# Fitting two helices to a mixed surface on an NTF2-family protein

The target is a nuclear transport factor 2 family protein from *Fodinicola feengrottensis*, and the site poses a chemical problem of mixed character. Greasy side chains (F38, I45, L57, L130) lie among polar and charged ones (Q43, Q53, E52, D124, E131, K134), and a glycine-containing loop, G39 to E41, offers exposed backbone. A binder must bury the first group without leaving the second unsatisfied.

Target sequence: MTDTTVITRMLFAIDALDWATVRKCLADQVELDYTSLFGGEPQTIAADTLLEQWSGLLPGFDATQHLTGPVVETADDRIETHVRAVHVLGDEVWGVHGHYVADLRDDRICALTLRLFYQDGNRDLPAAALERAKNLATTLNQPKRRRACLLIPGG

The starting binder is a minibinder of 69 residues. Its helix 2 supplies mostly hydrophobic contacts, helix 3 adds charged ones, and D21 and Q23 reach the backbone of the target's loop and neighboring strand.

Starting binder: NLSPAEQAEALKEYMRDGGEDPQATFFALLDIILALEKELQNGEIDKEEYEKIADELIEEFREFMRARN

Predicted structure:
């Protein structure tokens, strides 16, 4: 029986910045297709590399929340769900609204596709979050600050 | 292999030349920033150098994405 919960468990863990749980949801190599959002071509990337990349961006937001609809199995080892992903930084938000398709191998995600419907809010927020995350890194000359995974406004 | 600073220059050139793969560009940007952070943590570059390289790279990416909209 296909594990239809793996994508929702991963998204919840992403929003909590719980990289250990995210890693368990991923195969060792992941085909990532966010081309509907960014353009370009799909990439195959090691899960550990992807986690490093996400960990360099997502803490730059004050919060993220990926809400899904019901997850359905649409083919052998393929699950799909709607997604509304909000990203918060200060008083600004960036919303990504679409559809996820995930292919599974041994109940782990080995391909993840975003089919974008639309975006709203401030589309510069990914760059702003990178700046914020970079500035957090430059505070290493100060006592280390810990960002609790539960400091999500309204969440 | 290129240093993170050299990778940043190559990626900026790619973006200025109208590079064809924005997804790969975005994830390469993340990888380079992380590598620069490691260099800063290891004392291989100082804060001014880190900020200059990272800020220029991020600004180039903003321009790259605006041009594609």
């Amino acid at each position: 029986m296909t594990d239809t919960t793996v994508i929702t468990r991963m998204l919840f863990a992403i929003d909590a910045l719980d990289w250990a749980t995210v890693r368990k949801c991923l195969a060792d190599q992941v085909e990532l297709d966010y081309t509907s959002l960014f353009g370009g071509e799909p990439q195959t990337i090691a899960a550990d590399t992807l986690l490093e990349q996400w960990s360099g961006l997502l803490p730059g937001f004050d919060a993220t929340q990926h809400l899904t609809g019901p997850v359905v199995e649409t083919a052998d080892d393929r699950i799909e769900t709607h997604v509304r992903a909000v990203h918060v930084l200060g008083d600004e938000v960036w919303g990504v609204h679409g559809h996820y398709v995930a292919d599974l191998r041994d109940d782990r995600i080995c391909a993840l596709t975003l089919r974008l419907f639309y975006q709203d809010g401030n589309r510069d927020l990914p760059a702003a979050a990178l700046e914020r995350a970079k500035n957090l890194a430059t505070t290493l000359n100060q006592p280390k600050r810990r960002r609790a995974c539960l400091l999500i406004p309204g969440g | 292999n290129l240093s993170p600073a050299e990778q940043a220059e190559a990626l900026k050139e790619y973006m200025r030349d109208g590079g064809e793969d924005p997804q790969a560009t975005f994830f390469a940007l993340l990888d380079i920033i992380l590598a620069l952070e490691k260099e800063l943590q290891n004392g291989e570059i100082d804060k001014e150098e880190y900020e200059k390289i990272a800020d220029e790279l991020i600004e180039e990416f903003r321009e790259f994405m605006r041009a594609r909209n």

Structures and binding effects alike were computed here; none was measured. Each variant below is compared with the template, meaning the best design up to that point.

## 1. L40→A

This variant shortened L40, late in the binder's helix 2, to alanine. The change was predicted to be tolerated, with binding about the same, and the template stayed as it was. L40 had packed against the target's T138, whereas A40 made no steady contact. The lost contact probably contributed little.

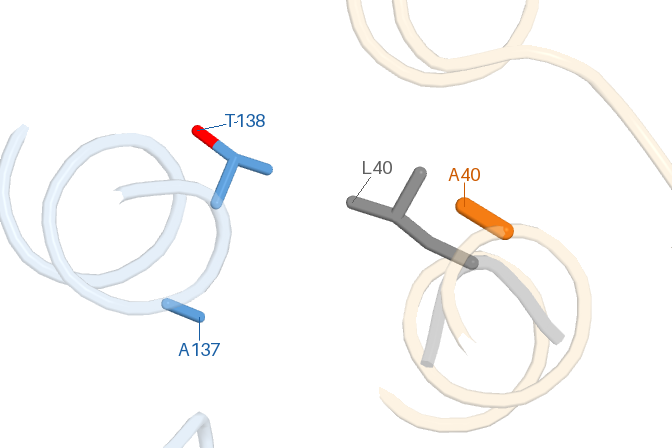
Close-up of L40→A, with the old side chain in gray, the new one in orange and target residues A137 and T138 in blue. Throughout, dashed lines are the polar contacts of just the one model drawn; the text goes by what most predictions agree on, which may be fewer bonds.

## 2. A24→T

Here A24, near the start of helix 2, became threonine. The variant was predicted to bind worse, so the template kept alanine. A24 had only grazed the target's Q43, and T24 could not be placed reliably, so its contacts cannot be read. A plausible reason is that the larger side chain was harder to fit against the target.

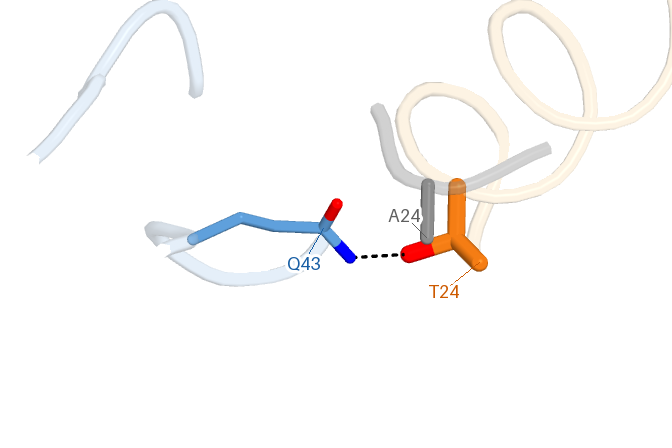
Close-up of A24→T beside target residue Q43.

## 3. F27→M

At position 27, in the first half of helix 2, phenylalanine was exchanged for methionine. The variant was expected to be a far stronger binder and became the new template. F27 had packed on the target's L32 and Q53; M27 packed on Q43 and I45 instead. Nearby, binder D21 gained a hydrogen bond to Q43, and A24 now packed on that same glutamine. Methionine is hydrophobic but slimmer and more flexible than phenylalanine, which may have let it settle here.

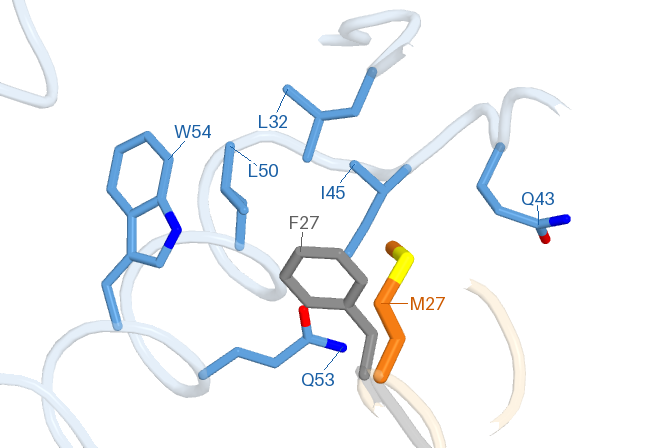
Close-up of F27→M with target residues L32, Q43, I45, L50, Q53 and W54.

## 4. D46→S

This change replaced D46, in the loop between helices 2 and 3, with serine. It was predicted to be tolerated, with no real difference in binding, and the template was kept. Neither side chain made a steady contact with the target, so removing the negative charge had little to act on directly.

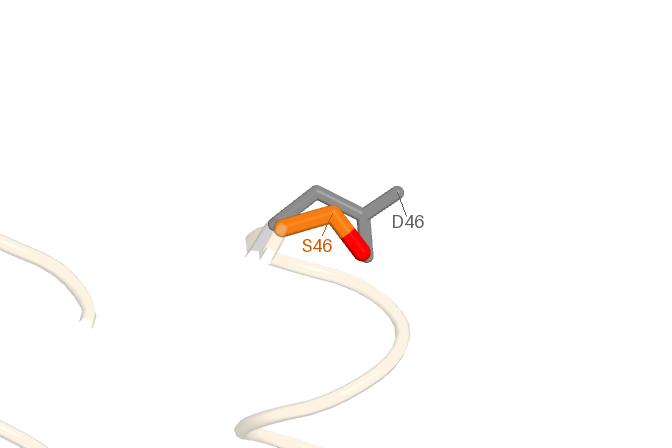
Close-up of D46→S, where no target residue is close enough to be drawn.

## 5. R62→K

R62, toward the end of helix 3, was changed to lysine, retaining the positive charge. The variant was predicted to bind worse, and arginine remained in the template. R62 had formed salt bridges with the target's D124 and E131 while packing on D124 and A127. K62 kept E131 and A127 but lost D124, even as binder M27 picked up packing on Q53. The likely cost was the lost charge pairing: lysine has the right sign but did not serve both acids.

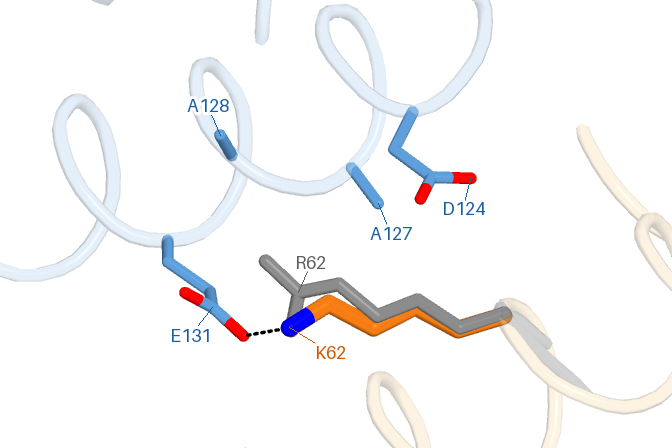
Close-up of R62→K with target residues D124, A127, A128 and E131.

## 6. L30→A

In the middle of helix 2, L30 was cut back to alanine. This was predicted to be severely damaging, and the template kept leucine. L30 had packed on the target's Q53 and L130. The variant's placement was too uncertain for its contacts to be trusted, but alanine offers much less hydrophobic surface, which probably left this part of the interface poorly filled.

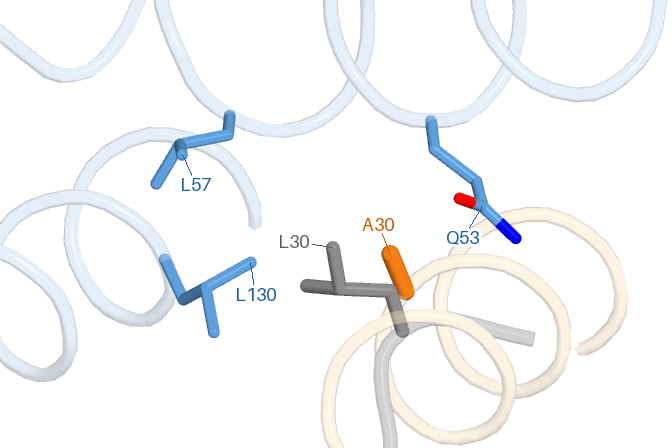
Close-up of L30→A with target residues Q53, L57 and L130.

## 7. D31→S

The next residue along helix 2, D31, became serine. The variant was expected to be a weaker binder, so aspartate stayed. D31 had both hydrogen-bonded to and packed on the target's Q53; S31 kept the hydrogen bond but not the packing. Farther away, binder R66 lost a salt bridge with target D124. Serine's smaller size may account for the thinner contact with Q53, though the change at R66 is not explained by it.

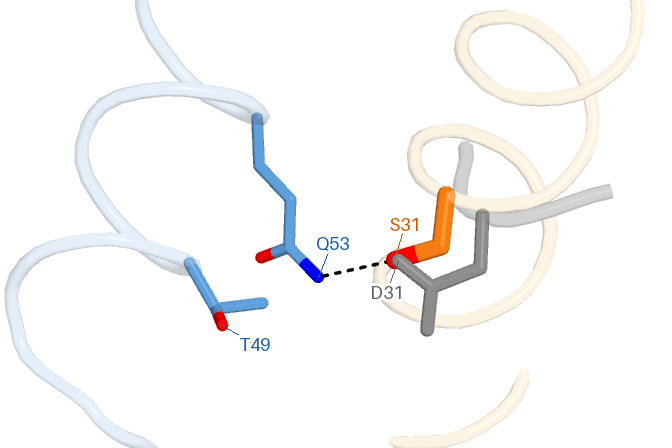
Close-up of D31→S with target residues T49 and Q53.

## 8. D21→F and K47→G

Two changes were made together: D21, in the loop before helix 2, to phenylalanine, and K47, at the start of helix 3, to glycine. The pair was predicted to be far worse, and neither change was carried forward. D21 had packed on the target's G40 and hydrogen-bonded to the backbone of E41 and to Q43, while K47 had only brushed T138 and T139. No trustworthy placement emerged for the variant. Phenylalanine's side chain cannot hydrogen-bond as aspartate's did, a probable part of the loss, but the two effects cannot be separated.

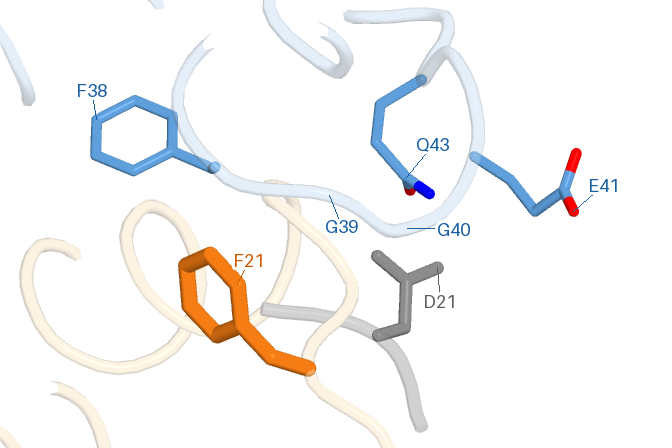
Close-up of D21→F, laid onto the earlier design's pose, with target residues F38, G39, G40, E41 and Q43.

## 9. M27→Q and Y50→H

This variant changed M27 to glutamine and Y50, in helix 3, to histidine. It was predicted to bind worse, and the template retained both original residues. M27 had packed on the target's Q43 and I45; Q27 touched Q43 and Q53, with its backbone hydrogen-bonding to Q53, but lost I45. Y50 had packed on K134 and T138, and H50 kept only K134. Both replacements are more polar, which may suit these contacts less well, though the pair does not show which change mattered.

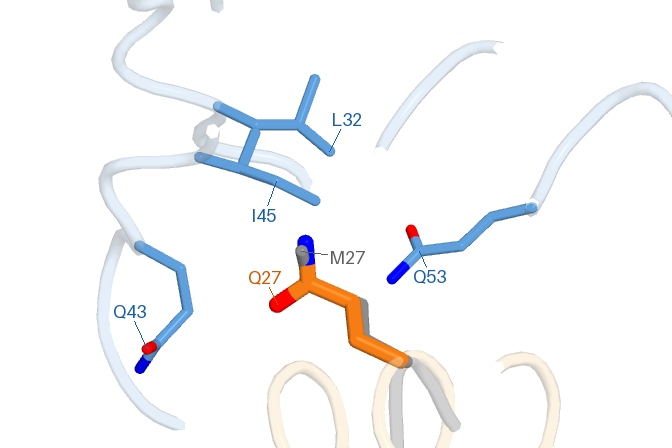
Close-up of M27→Q with target residues L32, Q43, I45 and Q53.

## 10. I33→V

I33, midway along helix 2, was trimmed to valine. The change was predicted to be advantageous, and V33 entered the template. Both side chains packed on the target's L130, and elsewhere binder I58 lost its packing on K134. The contacts therefore do not explain the gain; a slightly easier fit for the smaller side chain is only a possibility.

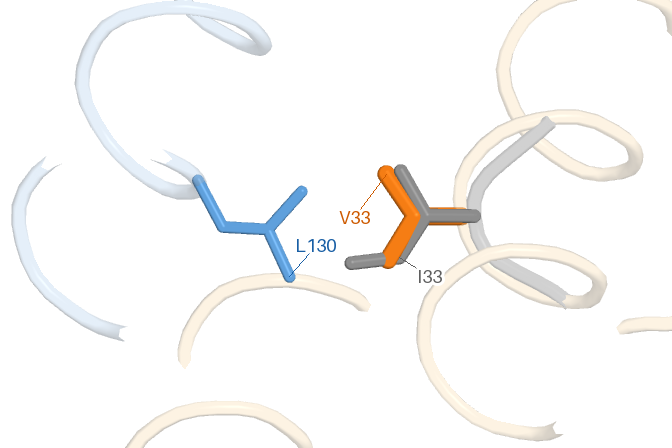
Close-up of I33→V with target residue L130.

## 11. P22→L

P22, at the start of helix 2, was replaced by leucine. The variant was expected to be a far weaker binder, so proline stayed. P22 had packed on the target's F38 and G39, while L22 kept only F38. Its neighbors suffered too: D21 lost its hydrogen bond to Q43, Q23 its backbone-to-backbone hydrogen bond with G39, and D31 its packing on Q53. New contacts from I58 to K134 and from N69 to R123 did not make up for this. Leucine is also hydrophobic, so the problem was probably its different shape, not a lack of greasiness.

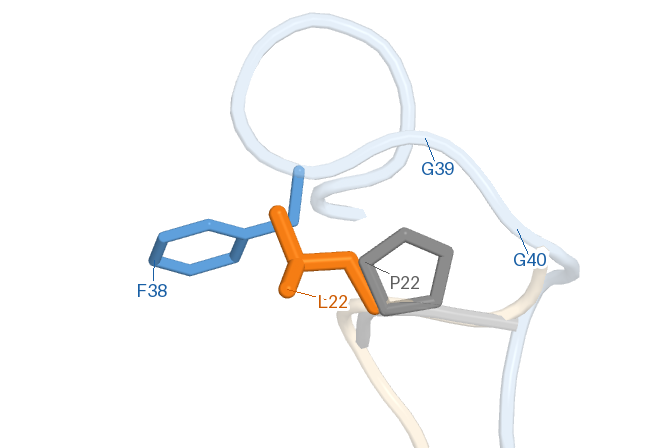
Close-up of P22→L with target residues F38, G39 and G40.

## 12. D21→N and D31→S

D21 became asparagine and D31 serine in the same variant. Binding was predicted to be about the same, and the template kept both aspartates. N21 preserved the hydrogen bond to the backbone of the target's E41 and packed on G40 and E41, but gave up Q43. S31 again kept its hydrogen bond to Q53 without the packing. Binder F26 gained contact with P126, and M27 gained L32 plus a backbone hydrogen bond to Q53. Gains and losses may have balanced, but the pair cannot assign them.

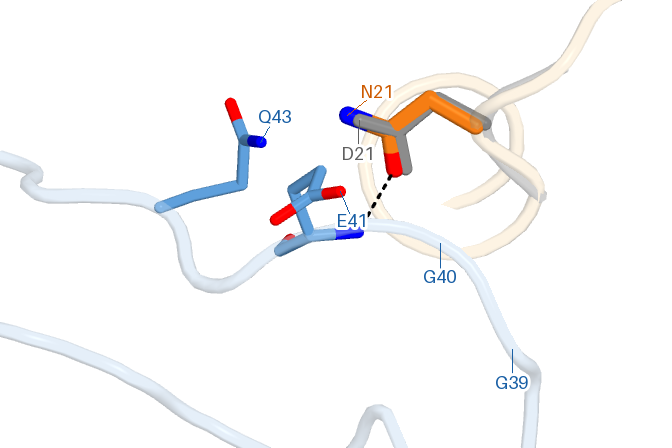
Close-up of D21→N with target residues G39, G40, E41 and Q43.

## 13. V33→Y

V33 was enlarged to tyrosine. This was predicted to be severely damaging, and valine stayed in the template. Y33 actually made more contacts, packing on the target's G56, L130 and K134 and hydrogen-bonding to the backbone of G56 and K134. Binder L34 gained G56, while D31 lost its packing on Q53. The contact list does not account for so large a loss; tyrosine's bulk is the likeliest suspect.

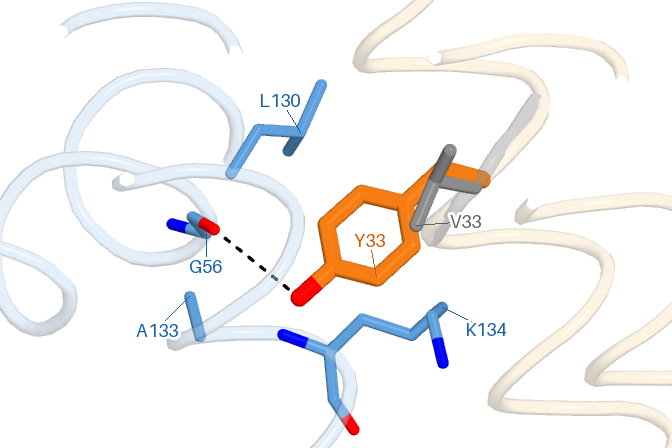
Close-up of V33→Y with target residues G56, L130, A133 and K134.

## 14. M27→F

Phenylalanine was put at position 27, now alongside V33. The variant was predicted to bind far worse, so methionine remained. M27 had packed on the target's Q43, I45 and Q53; F27 touched L32 and Q53. Hydrogen bonding from D21 to Q43 and packing of Q23 on Q43 also disappeared, despite new contacts from Q23, K47 and I58. As in the third trial, the bulkier, stiffer aromatic ring probably suited this spot less than methionine.

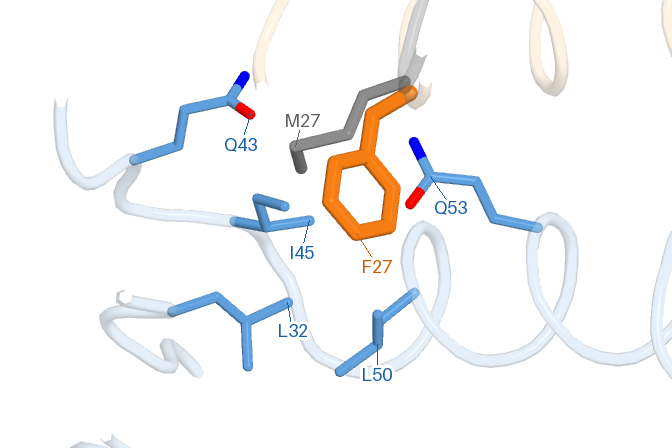
Close-up of M27→F with target residues L32, Q43, I45, L50 and Q53.

## 15. Q41→E

Q41, at the end of helix 2, became glutamate. The change was predicted to be tolerated, leaving binding about level and the template unaltered. Q41 had hydrogen-bonded to and packed on the target's N141, and E41 on the binder made no steady contact. Binder V33 and I58 gained packing on K134, while E37 lost A137. The contact with N141 was probably not worth much.

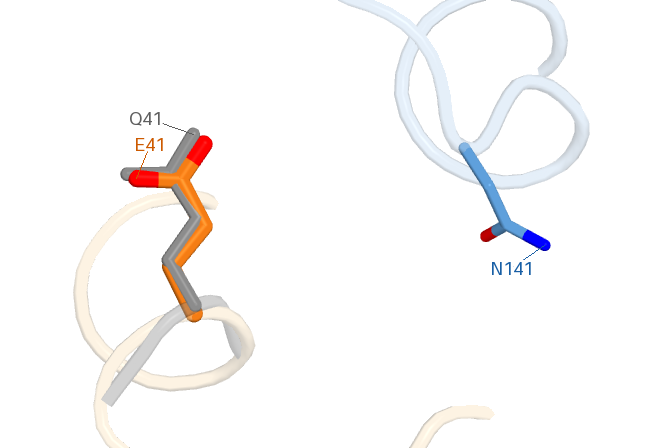
Close-up of Q41→E with target residue N141.

## 16. D21→N and E51→D

This variant joined D21→N to a change in helix 3, E51→D. It was predicted to bind better, and both changes entered the template. N21 held the backbone of the target's E41 and packed on G40 and E41, again without Q43. E51 had scarcely met K134, N135 and T138, whereas D51 formed a salt bridge with K134. That pairing of opposite charges may have helped, but the benefit belongs to the pair as tested.

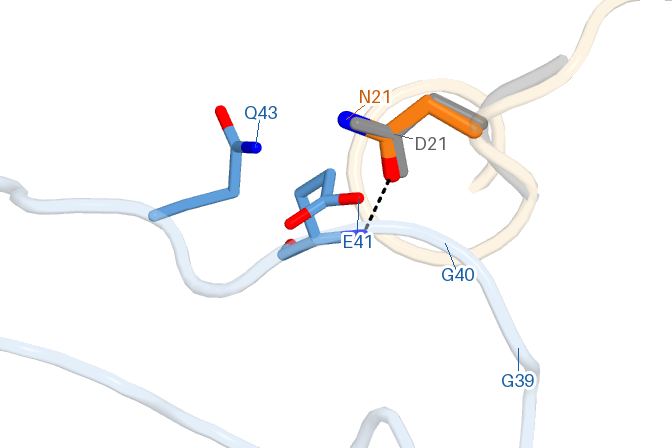
Close-up of D21→N with target residues G39, G40, E41 and Q43.

## 17. L30→I, L34→I and E37→V

Three helix 2 residues changed together: L30 and L34 to isoleucine, and E37 to valine. The variant was expected to be a stronger binder, and all three changes were adopted. I30 kept the target's Q53 and L130 and added L57; I34 kept E52 and added G56; V37 packed on A137, which E37 had only skimmed. Binder K38 also gained a salt bridge with E52, and Y50 a hydrogen bond to the backbone of K134. Better hydrophobic contact is a reasonable explanation, but no single change can claim the gain.

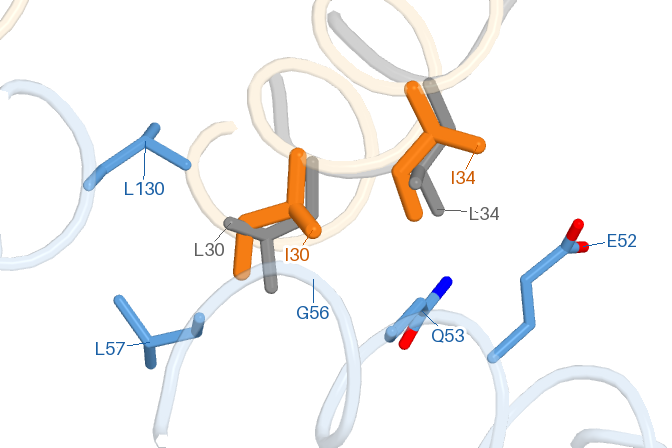
Close-up of L30→I and L34→I with target residues E52, Q53, G56, L57 and L130.

## The final design

The last variant was the best overall, and was predicted to bind far better than the starting design. It carries D21→N, F27→M, L30→I, I33→V, L34→I, E37→V and E51→D.

Final binder: NLSPAEQAEALKEYMRDGGENPQATFMALIDIVIALVKELQNGEIDKEEYDKIADELIEEFREFMRARN

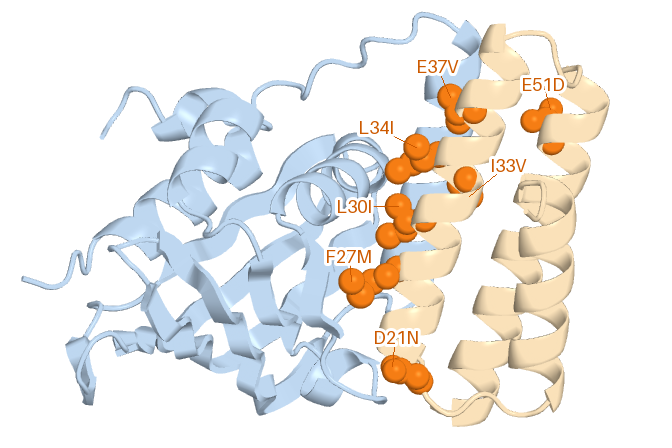
The whole final complex, with the target in pale blue, the binder in pale orange and side chains that differ from the start as orange spheres.

## What this target wants from a binder

The predictions favor a hydrophobic face on helix 2, fitted by shape as well as greasiness. Position 27 is the clearest case: methionine beat phenylalanine in two separate comparisons, and glutamine did worse alongside a second change. Position 30 needs more than alanine, and isoleucine served well there as part of a group. Position 33 favors compact valine over isoleucine and, strongly, over tyrosine. P22 and A24 are best left alone.

Around that face, polar groups need partners. At position 21, a side chain able to hydrogen-bond to the backbone of the target's E41 looks useful; asparagine did well only in company, so its own share is unknown. D31 is worth keeping beside Q53, since serine alone was predicted to weaken binding. On helix 3, R62 is favored over lysine facing D124 and E131, and an acid at position 51 can pair with K134, though its value was not isolated.

Positions 40, 41 and 46 tolerated the changes tried and offer some freedom. The main things to avoid are oversized side chains at positions 27 and 33, lost bulk at position 30, and disruption where helix 2 begins. More contacts alone are no guarantee, as Y33 showed.